# A minibinder against an Azospirillaceae host attachment protein

The target is a host attachment protein from Azospirillaceae, or possibly one domain of it. The site spans a helix, neighbouring strands and a short loop, and mixes hydrophobic and charged side chains.

Target sequence: MNKRGTIWFVLADGGRTRILQRRSSDHRHFEVVIDEKSAEVQTPGHDLVSDRPGRSYESASPSRHAVDGKADPHEAAKLRFEVAIAELVNRAAAQGLFDTLVLVAPPRVLGDIRQALSAQARERLIVEEGKDLLGLPEQMLIKRLTSLLRR

The 71-residue binder meets this site with helices 2 and 3.

Starting binder sequence: QSLEEILREVENGSEQEILSALFIVFFKYHAERAEREERGERGGEEREEREFERVVERFEELLDRHLAARQ

All structures and effects on binding come from computer modelling, not from experiment. Each trial makes substitutions in the binder and is compared with the current lead, initially the starting design.

## The face of helix 2

Trial 1. Gln16 rests against target Val33, while Ser20 only grazes target Val33, Ile34 and Glu36. What does Gln16Lys + Ser20Gln do?

Result: The pair is predicted to leave binding about unchanged and is not kept. Lys16 retains the Val33 contact. Gln20 meets Ile34 and hydrogen-bonds to Glu36, with no evident net benefit.

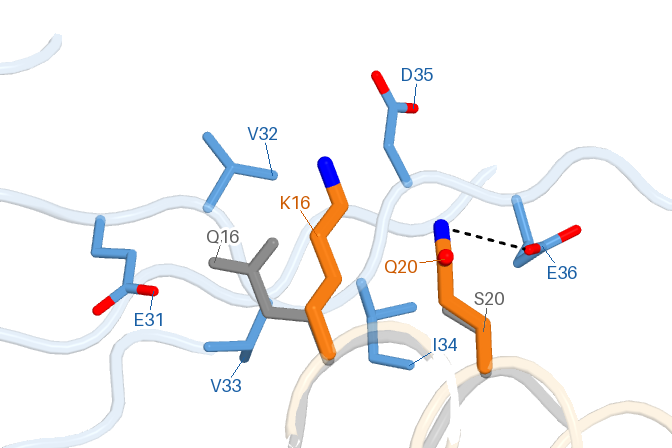
Gln16Lys + Ser20Gln beside target Val33, Ile34 and Glu36, with old side chains gray, new ones orange and target residues blue. Throughout, dashed lines are the polar contacts of just the one model drawn; only those that persist from model to model count as bonds in the text.

Trial 2. Ser20 has little contact, whereas Phe26 covers target Ala84, Glu87, Leu88 and Arg91. How does Ser20Thr + Phe26Leu fare?

Result: It is predicted to boost binding and becomes the current lead. Thr20 rests on target Glu36, Leu26 keeps Glu87 and Leu88, and binder Phe23 gains target Ile34 and Leu88. The smaller leucine may let Phe23 settle in, though either substitution could be responsible.

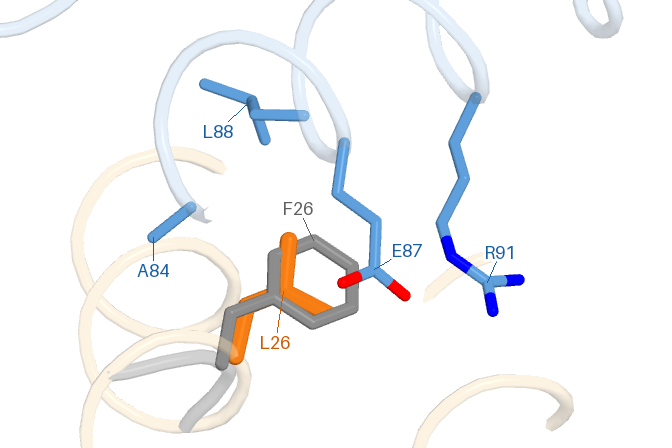
Phe26Leu with target Ala84, Glu87, Leu88 and Arg91.

## The hydrophobic patch and its borders

Trial 3. Ala34 sits against target Arg80, and Leu63 skims target Gln95 and Leu97. What follows from Ala34Phe + Leu63Phe?

Result: This is predicted to diminish binding and is dropped. The rings reach Arg80 and Leu97 respectively, but binder Glu60 and Asp64 lose their hydrogen bonds to Gln95, and binder Phe23 loses target Ile34. The added bulk may shift the helices.

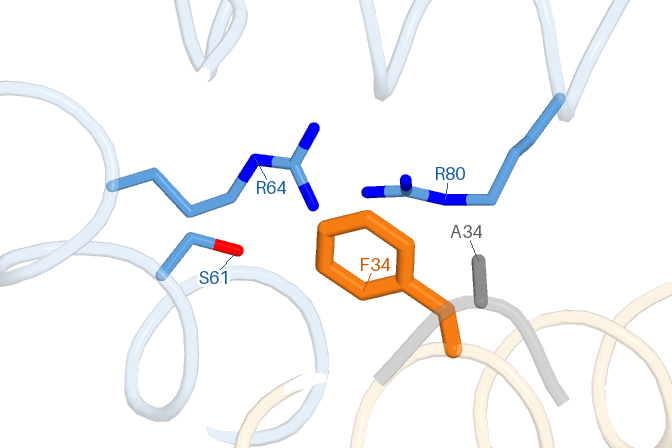
Ala34Phe near target Arg80.

Trial 4. Leu19 contacts target Trp8 and Val33. Glu60 forms a salt bridge with target Arg91 and a backbone hydrogen bond with Gln95. What is the effect of Leu19Phe + Glu60Gln?

Result: The pair is predicted to be harmless, but the current lead stands. Phe19 adds target Leu97, while neutral Gln60 keeps the hydrogen bond and loses the salt bridge. These effects may cancel, or both may be small.

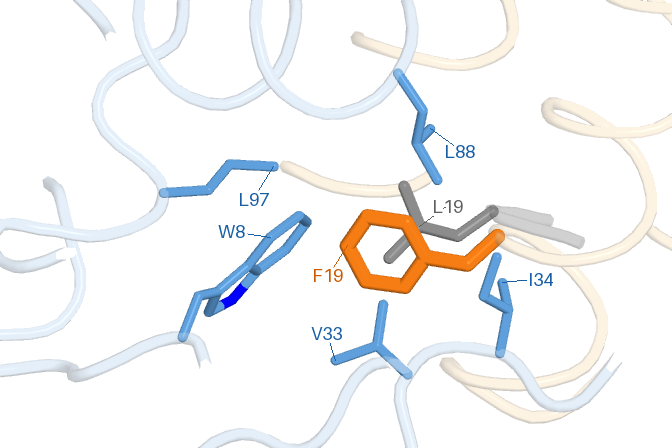
Leu19Phe among target Trp8, Val33 and Leu97.

Trial 5. Phe23 nestles among target Thr17, Ile34, Glu36, Phe81, Ala84, Ile85 and Leu88, while Phe52 brushes target Glu87 and Arg91. What about Phe23Tyr + Phe52Trp?

Result: The combination is predicted to be harmful and is discarded. Tyr23 hydrogen-bonds to Thr17 but loses Phe81 and Leu88, and Trp52 finds no stable partner. A hydroxyl probably fits this largely hydrophobic pocket poorly.

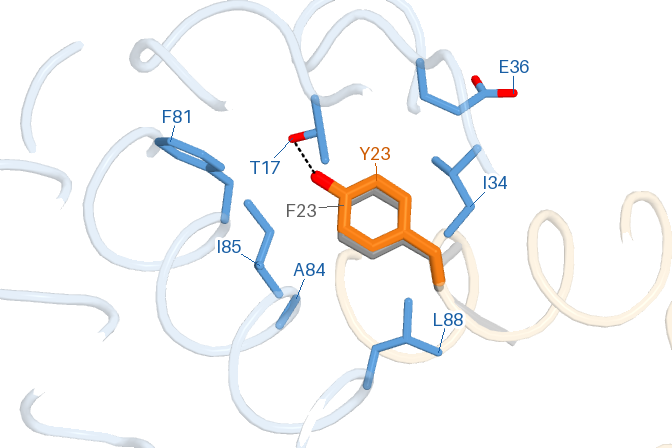
Phe23Tyr surrounded by target Thr17, Ile34, Phe81, Ile85 and Leu88.

Trial 6. Leu19 lies against target Trp8 and Val33, and His30 hydrogen-bonds to target Glu87. How does Leu19Phe + His30Met compare?

Result: It is predicted to diminish binding, so the current lead stays. Phe19 again reaches target Leu97. Met30 touches target Val83, Ala84 and Glu87 but gives up the hydrogen bond. Since Phe19 is tolerated in trial 4, losing histidine is the likelier cause.

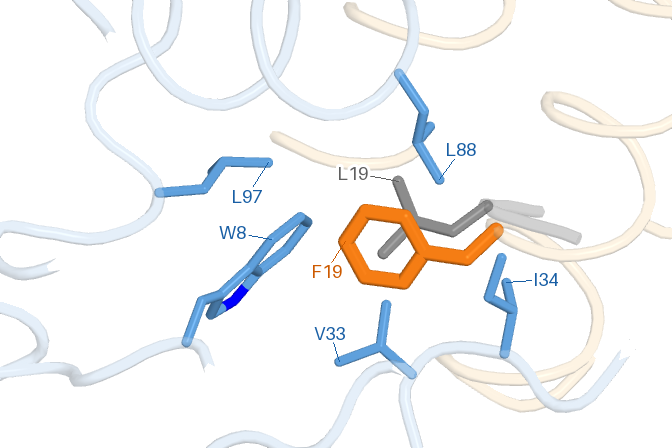
Leu19Phe with target Trp8, Val33, Ile34 and Leu97.

## Between the core and the rim

Trial 7. Ile24 grazes target Glu36, and the terminal Gln71 has no lasting target contact. What does Ile24Phe + Gln71Leu do?

Result: The pair is predicted to be harmful and is set aside. Leu71 meets target Met1, Phe24 has no steady partner, and binder Phe23 loses target Ile34. The new hydrophobic surface seems to find little to cover.

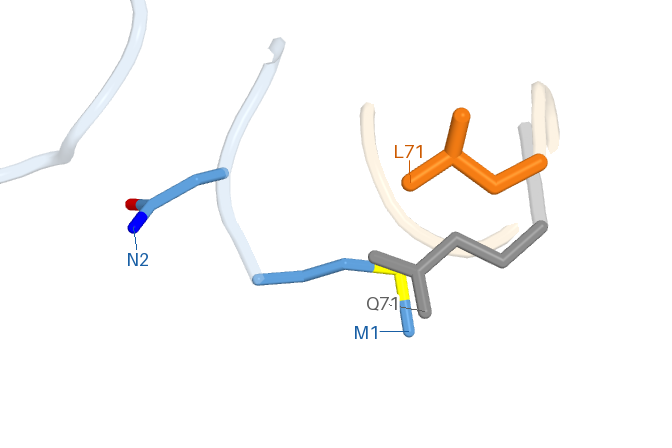
Gln71Leu near target Met1 and Asn2.

Trial 8. Ile24 lies at the edge of target Glu36, while Glu60 engages target Arg91 and Gln95. How does Ile24Arg + Glu60Asp fare?

Result: Predicted binding stays about level, and the current lead remains. Arg24 forms a salt bridge with Glu36, and Asp60 keeps the one with Arg91. Binder residues 60 and 64 both lose hydrogen bonds to Gln95, perhaps offsetting the new charge pair.

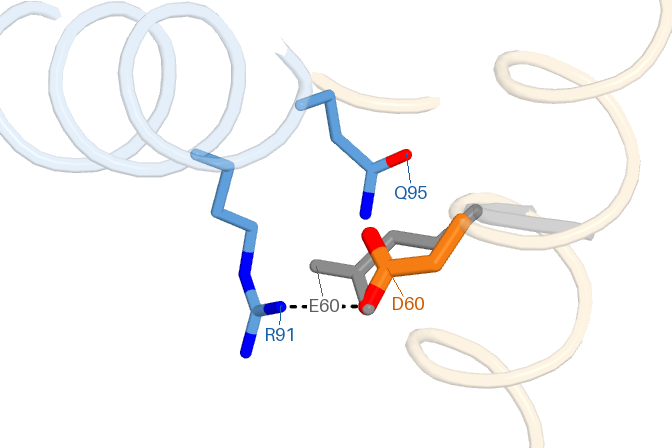
Glu60Asp beside target Arg91 and Gln95.

Trial 9. Leu19 contacts target Trp8 and Val33, and Ala31 just reaches target Arg80. What follows from Leu19Gln + Ala31Thr?

Result: This is predicted to diminish binding sharply and is dropped. The model cannot place the binder reliably, so new contacts are unknown. A polar amide may suit the hydrophobic patch poorly, and branched threonine may crowd position 31.

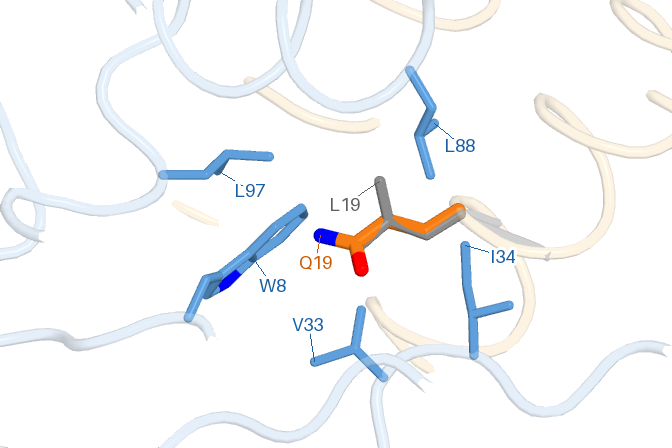
Leu19Gln, overlaid on the current lead's pose, near target Trp8, Val33 and Leu97.

Trial 10. Phe52 brushes target Glu87 and Arg91, while Gln71 has no regular partner. What is the effect of Phe52Tyr + Gln71His?

Result: The pair is predicted to be harmful and is not kept. Tyr52 gains a hydrogen bond to Glu87, and His71 skims target Asn2. These contacts do not explain the decline.

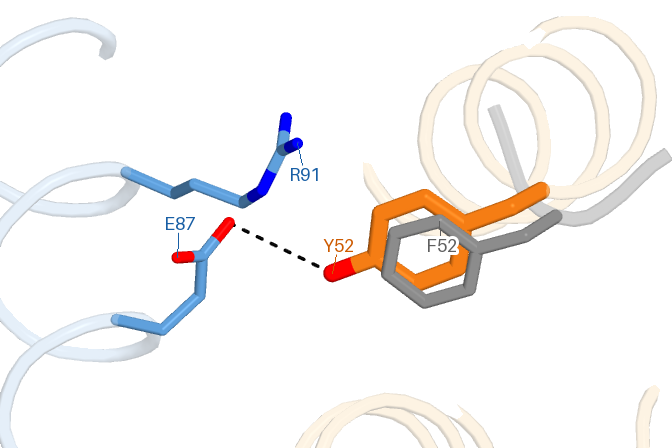
Phe52Tyr with target Glu87 and Arg91.

Trial 11. Phe23 fills the pocket lined by target Ile34, Phe81, Ile85 and Leu88, and Ile24 grazes target Glu36. What about Phe23Tyr + Ile24Leu?

Result: It is predicted to be very harmful and is discarded. No dependable binding arrangement emerges. A second setback with Tyr23 strengthens the suspicion that the pocket disfavors a hydroxyl, although Leu24 may contribute.

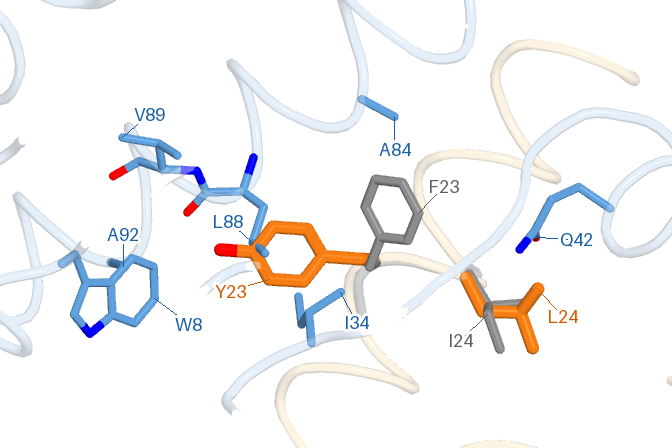
Phe23Tyr + Ile24Leu, overlaid on the current lead's pose, near target Ile34, Ala84 and Leu88.

Trial 12. Ala31 and Glu53 make only glancing contact with target Arg80 and Arg91, respectively. How does Ala31Lys + Glu53Trp compare?

Result: The pair is predicted to diminish binding greatly and is dropped. The binder's placement is again uncertain. Lysine would bring bulk and positive charge near Arg80, while tryptophan removes a negative charge near Arg91. Either could matter.

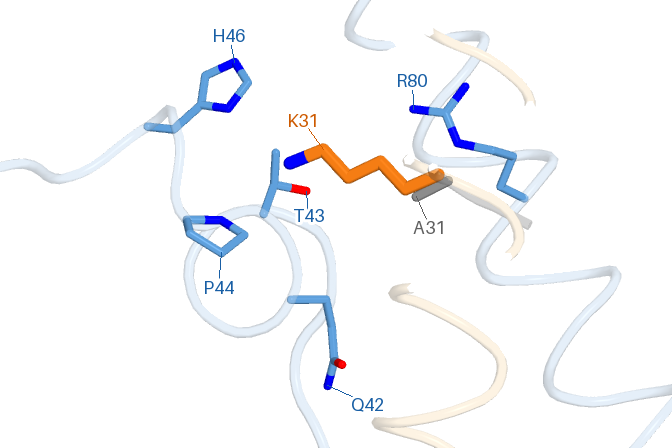
Ala31Lys, overlaid on the current lead's pose, near target Gln42, His46 and Arg80.

## The end of helix 3 and the flank of helix 2

Trial 13. Leu67 skims target Gln95 and Gly96, and Gln71 has no steady contact. What does Leu67Arg + Gln71Glu do?

Result: It is predicted to be harmful, leaving the current lead in place. Arg67 lies against target Leu97, and Glu71 grazes target Arg23. Binder Gln16 loses target Val33 and Phe23 loses target Ile34, suggesting a small shift in helix 2.

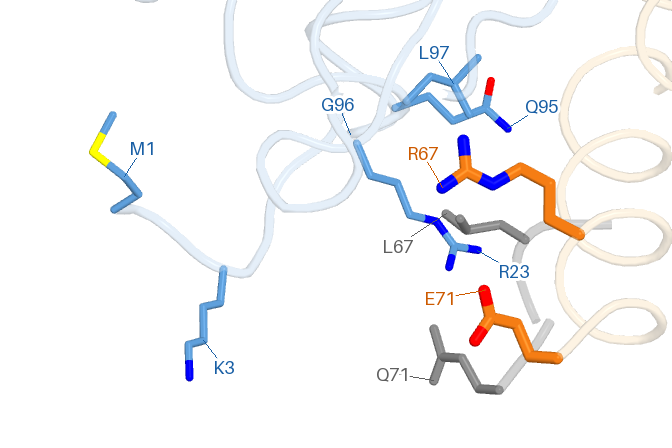
Leu67Arg + Gln71Glu near target Arg23, Gln95, Gly96 and Leu97.

Trial 14. Glu53 brushes target Arg91, and Arg70 sits near the like charges of target Lys3 and Arg23. How does Glu53Asp + Arg70Asp fare?

Result: The pair is predicted to be harmless and is not carried forward. Asp53 loses touch with the target, and Asp70 only grazes Lys3. The repulsion that this removes is probably weak.

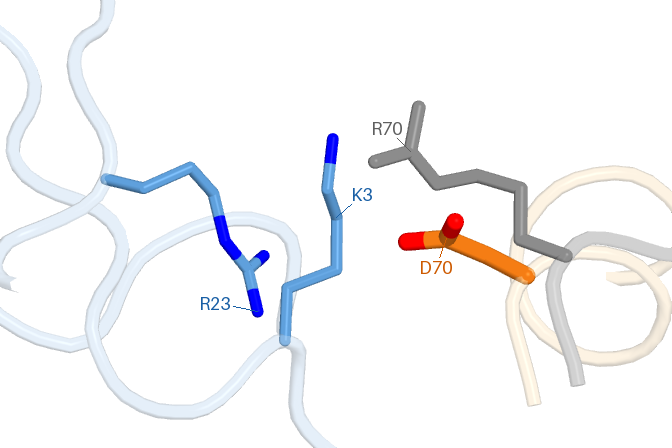
Arg70Asp near target Lys3 and Arg23.

Trial 15. Leu26 rests on target Glu87 and Leu88, and Ala31 just reaches target Arg80. What follows from Leu26Phe + Ala31Leu?

Result: This is predicted to diminish binding severely and is discarded. Phe26 regains target Ala84 and Arg91, and Leu31 contacts target Glu40 and Arg80, but binder Phe23 loses Leu88. The two rings may compete for space. Every enlargement of Ala31 also accompanies a large predicted loss, though none is tested alone.

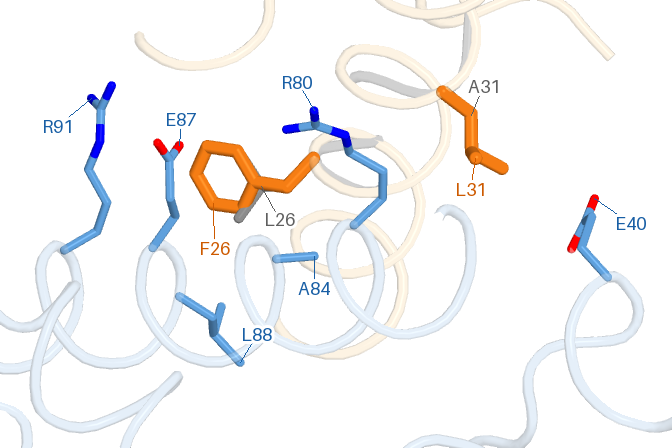
Leu26Phe + Ala31Leu with target Glu40, Arg80, Leu88 and Arg91.

Trial 16. Leu67 borders target Gln95 and Gly96, while Arg70 lies near target Lys3 and Arg23. What is the effect of Leu67Arg + Arg70Glu?

Result: The pair is predicted to be harmful and is set aside. Arg67 again meets target Leu97, and Glu70 finds no stable partner. With an acid tolerated at position 70 in trial 14, suspicion falls on placing arginine's charge beside a hydrophobic residue.

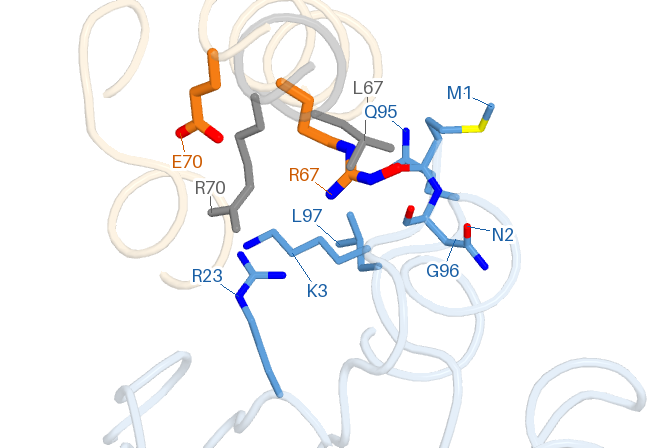
Leu67Arg + Arg70Glu near target Lys3, Arg23 and Leu97.

Trial 17. Gln16 contacts target Val32 and Val33, and Phe27 spreads over target Gln42, Arg80, Phe81 and Ala84. How does Gln16Lys + Phe27Met compare?

Result: It is predicted to be helpful and becomes the current lead. Lys16 keeps both valines, while Met27 retains only Phe81. Flexible methionine may fit more easily than a rigid ring. Lys16 brings no gain in trial 1, which points toward Met27, but neither is isolated.

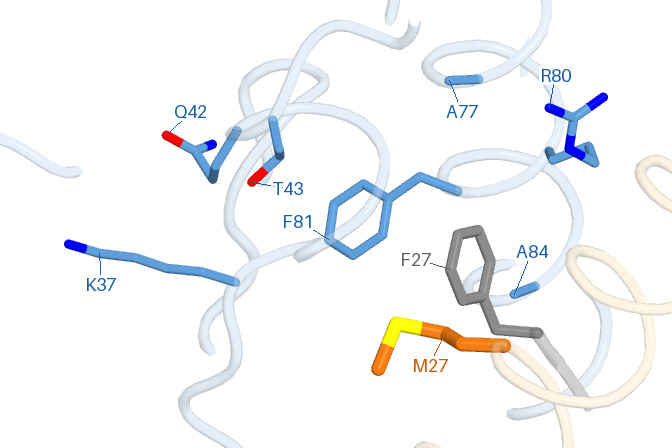
Phe27Met near target Gln42, Arg80, Phe81 and Ala84.

## What this target wants

The best design overall carries Gln16Lys + Ser20Thr + Phe26Leu + Phe27Met. It has a confidently modelled interface and is predicted to bind far better than the start.

Final binder sequence: QSLEEILREVENGSEKEILTALFIVLMKYHAERAEREERGERGGEEREEREFERVVERFEELLDRHLAARQ

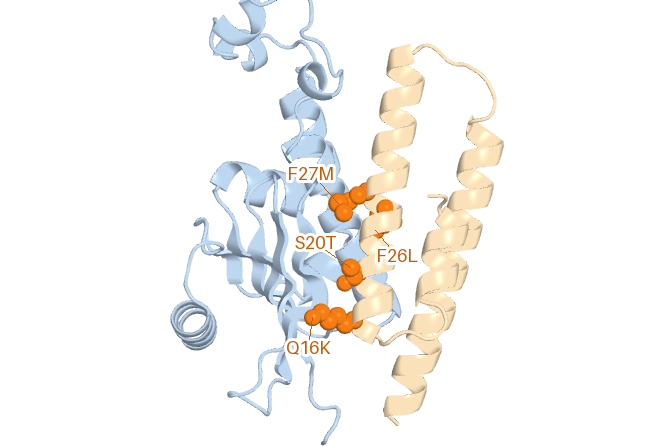
The final complex, with the target pale blue, the binder pale orange and side chains that differ from the start as orange spheres.

Because substitutions come in pairs, preferences at single positions are inferences. The predictions favor an interface centred on binder Phe23, in the pocket of target Ile34, Phe81, Ile85 and Leu88. They favor leucine at 26 and methionine at 27 over further aromatic rings, and a hydrophobic residue at 19 against target Trp8.

Around this core, they favor Thr20, which hydrogen-bonds to the backbone of target Val33 in the final model, and His30 paired with target Glu87. Lysine suits position 16. Binder Glu60 and Asp64 hold target Gln95, and Glu60 also pairs with target Arg91, though glutamine or aspartate at 60 appears tolerable.

The predictions argue against tyrosine at 23, glutamine at 19, arginine at 67 and anything larger than alanine at 31. Extra bulk or charge pairs at the rim bring no predicted gain, so the fit of the hydrophobic core appears to matter more than added contacts.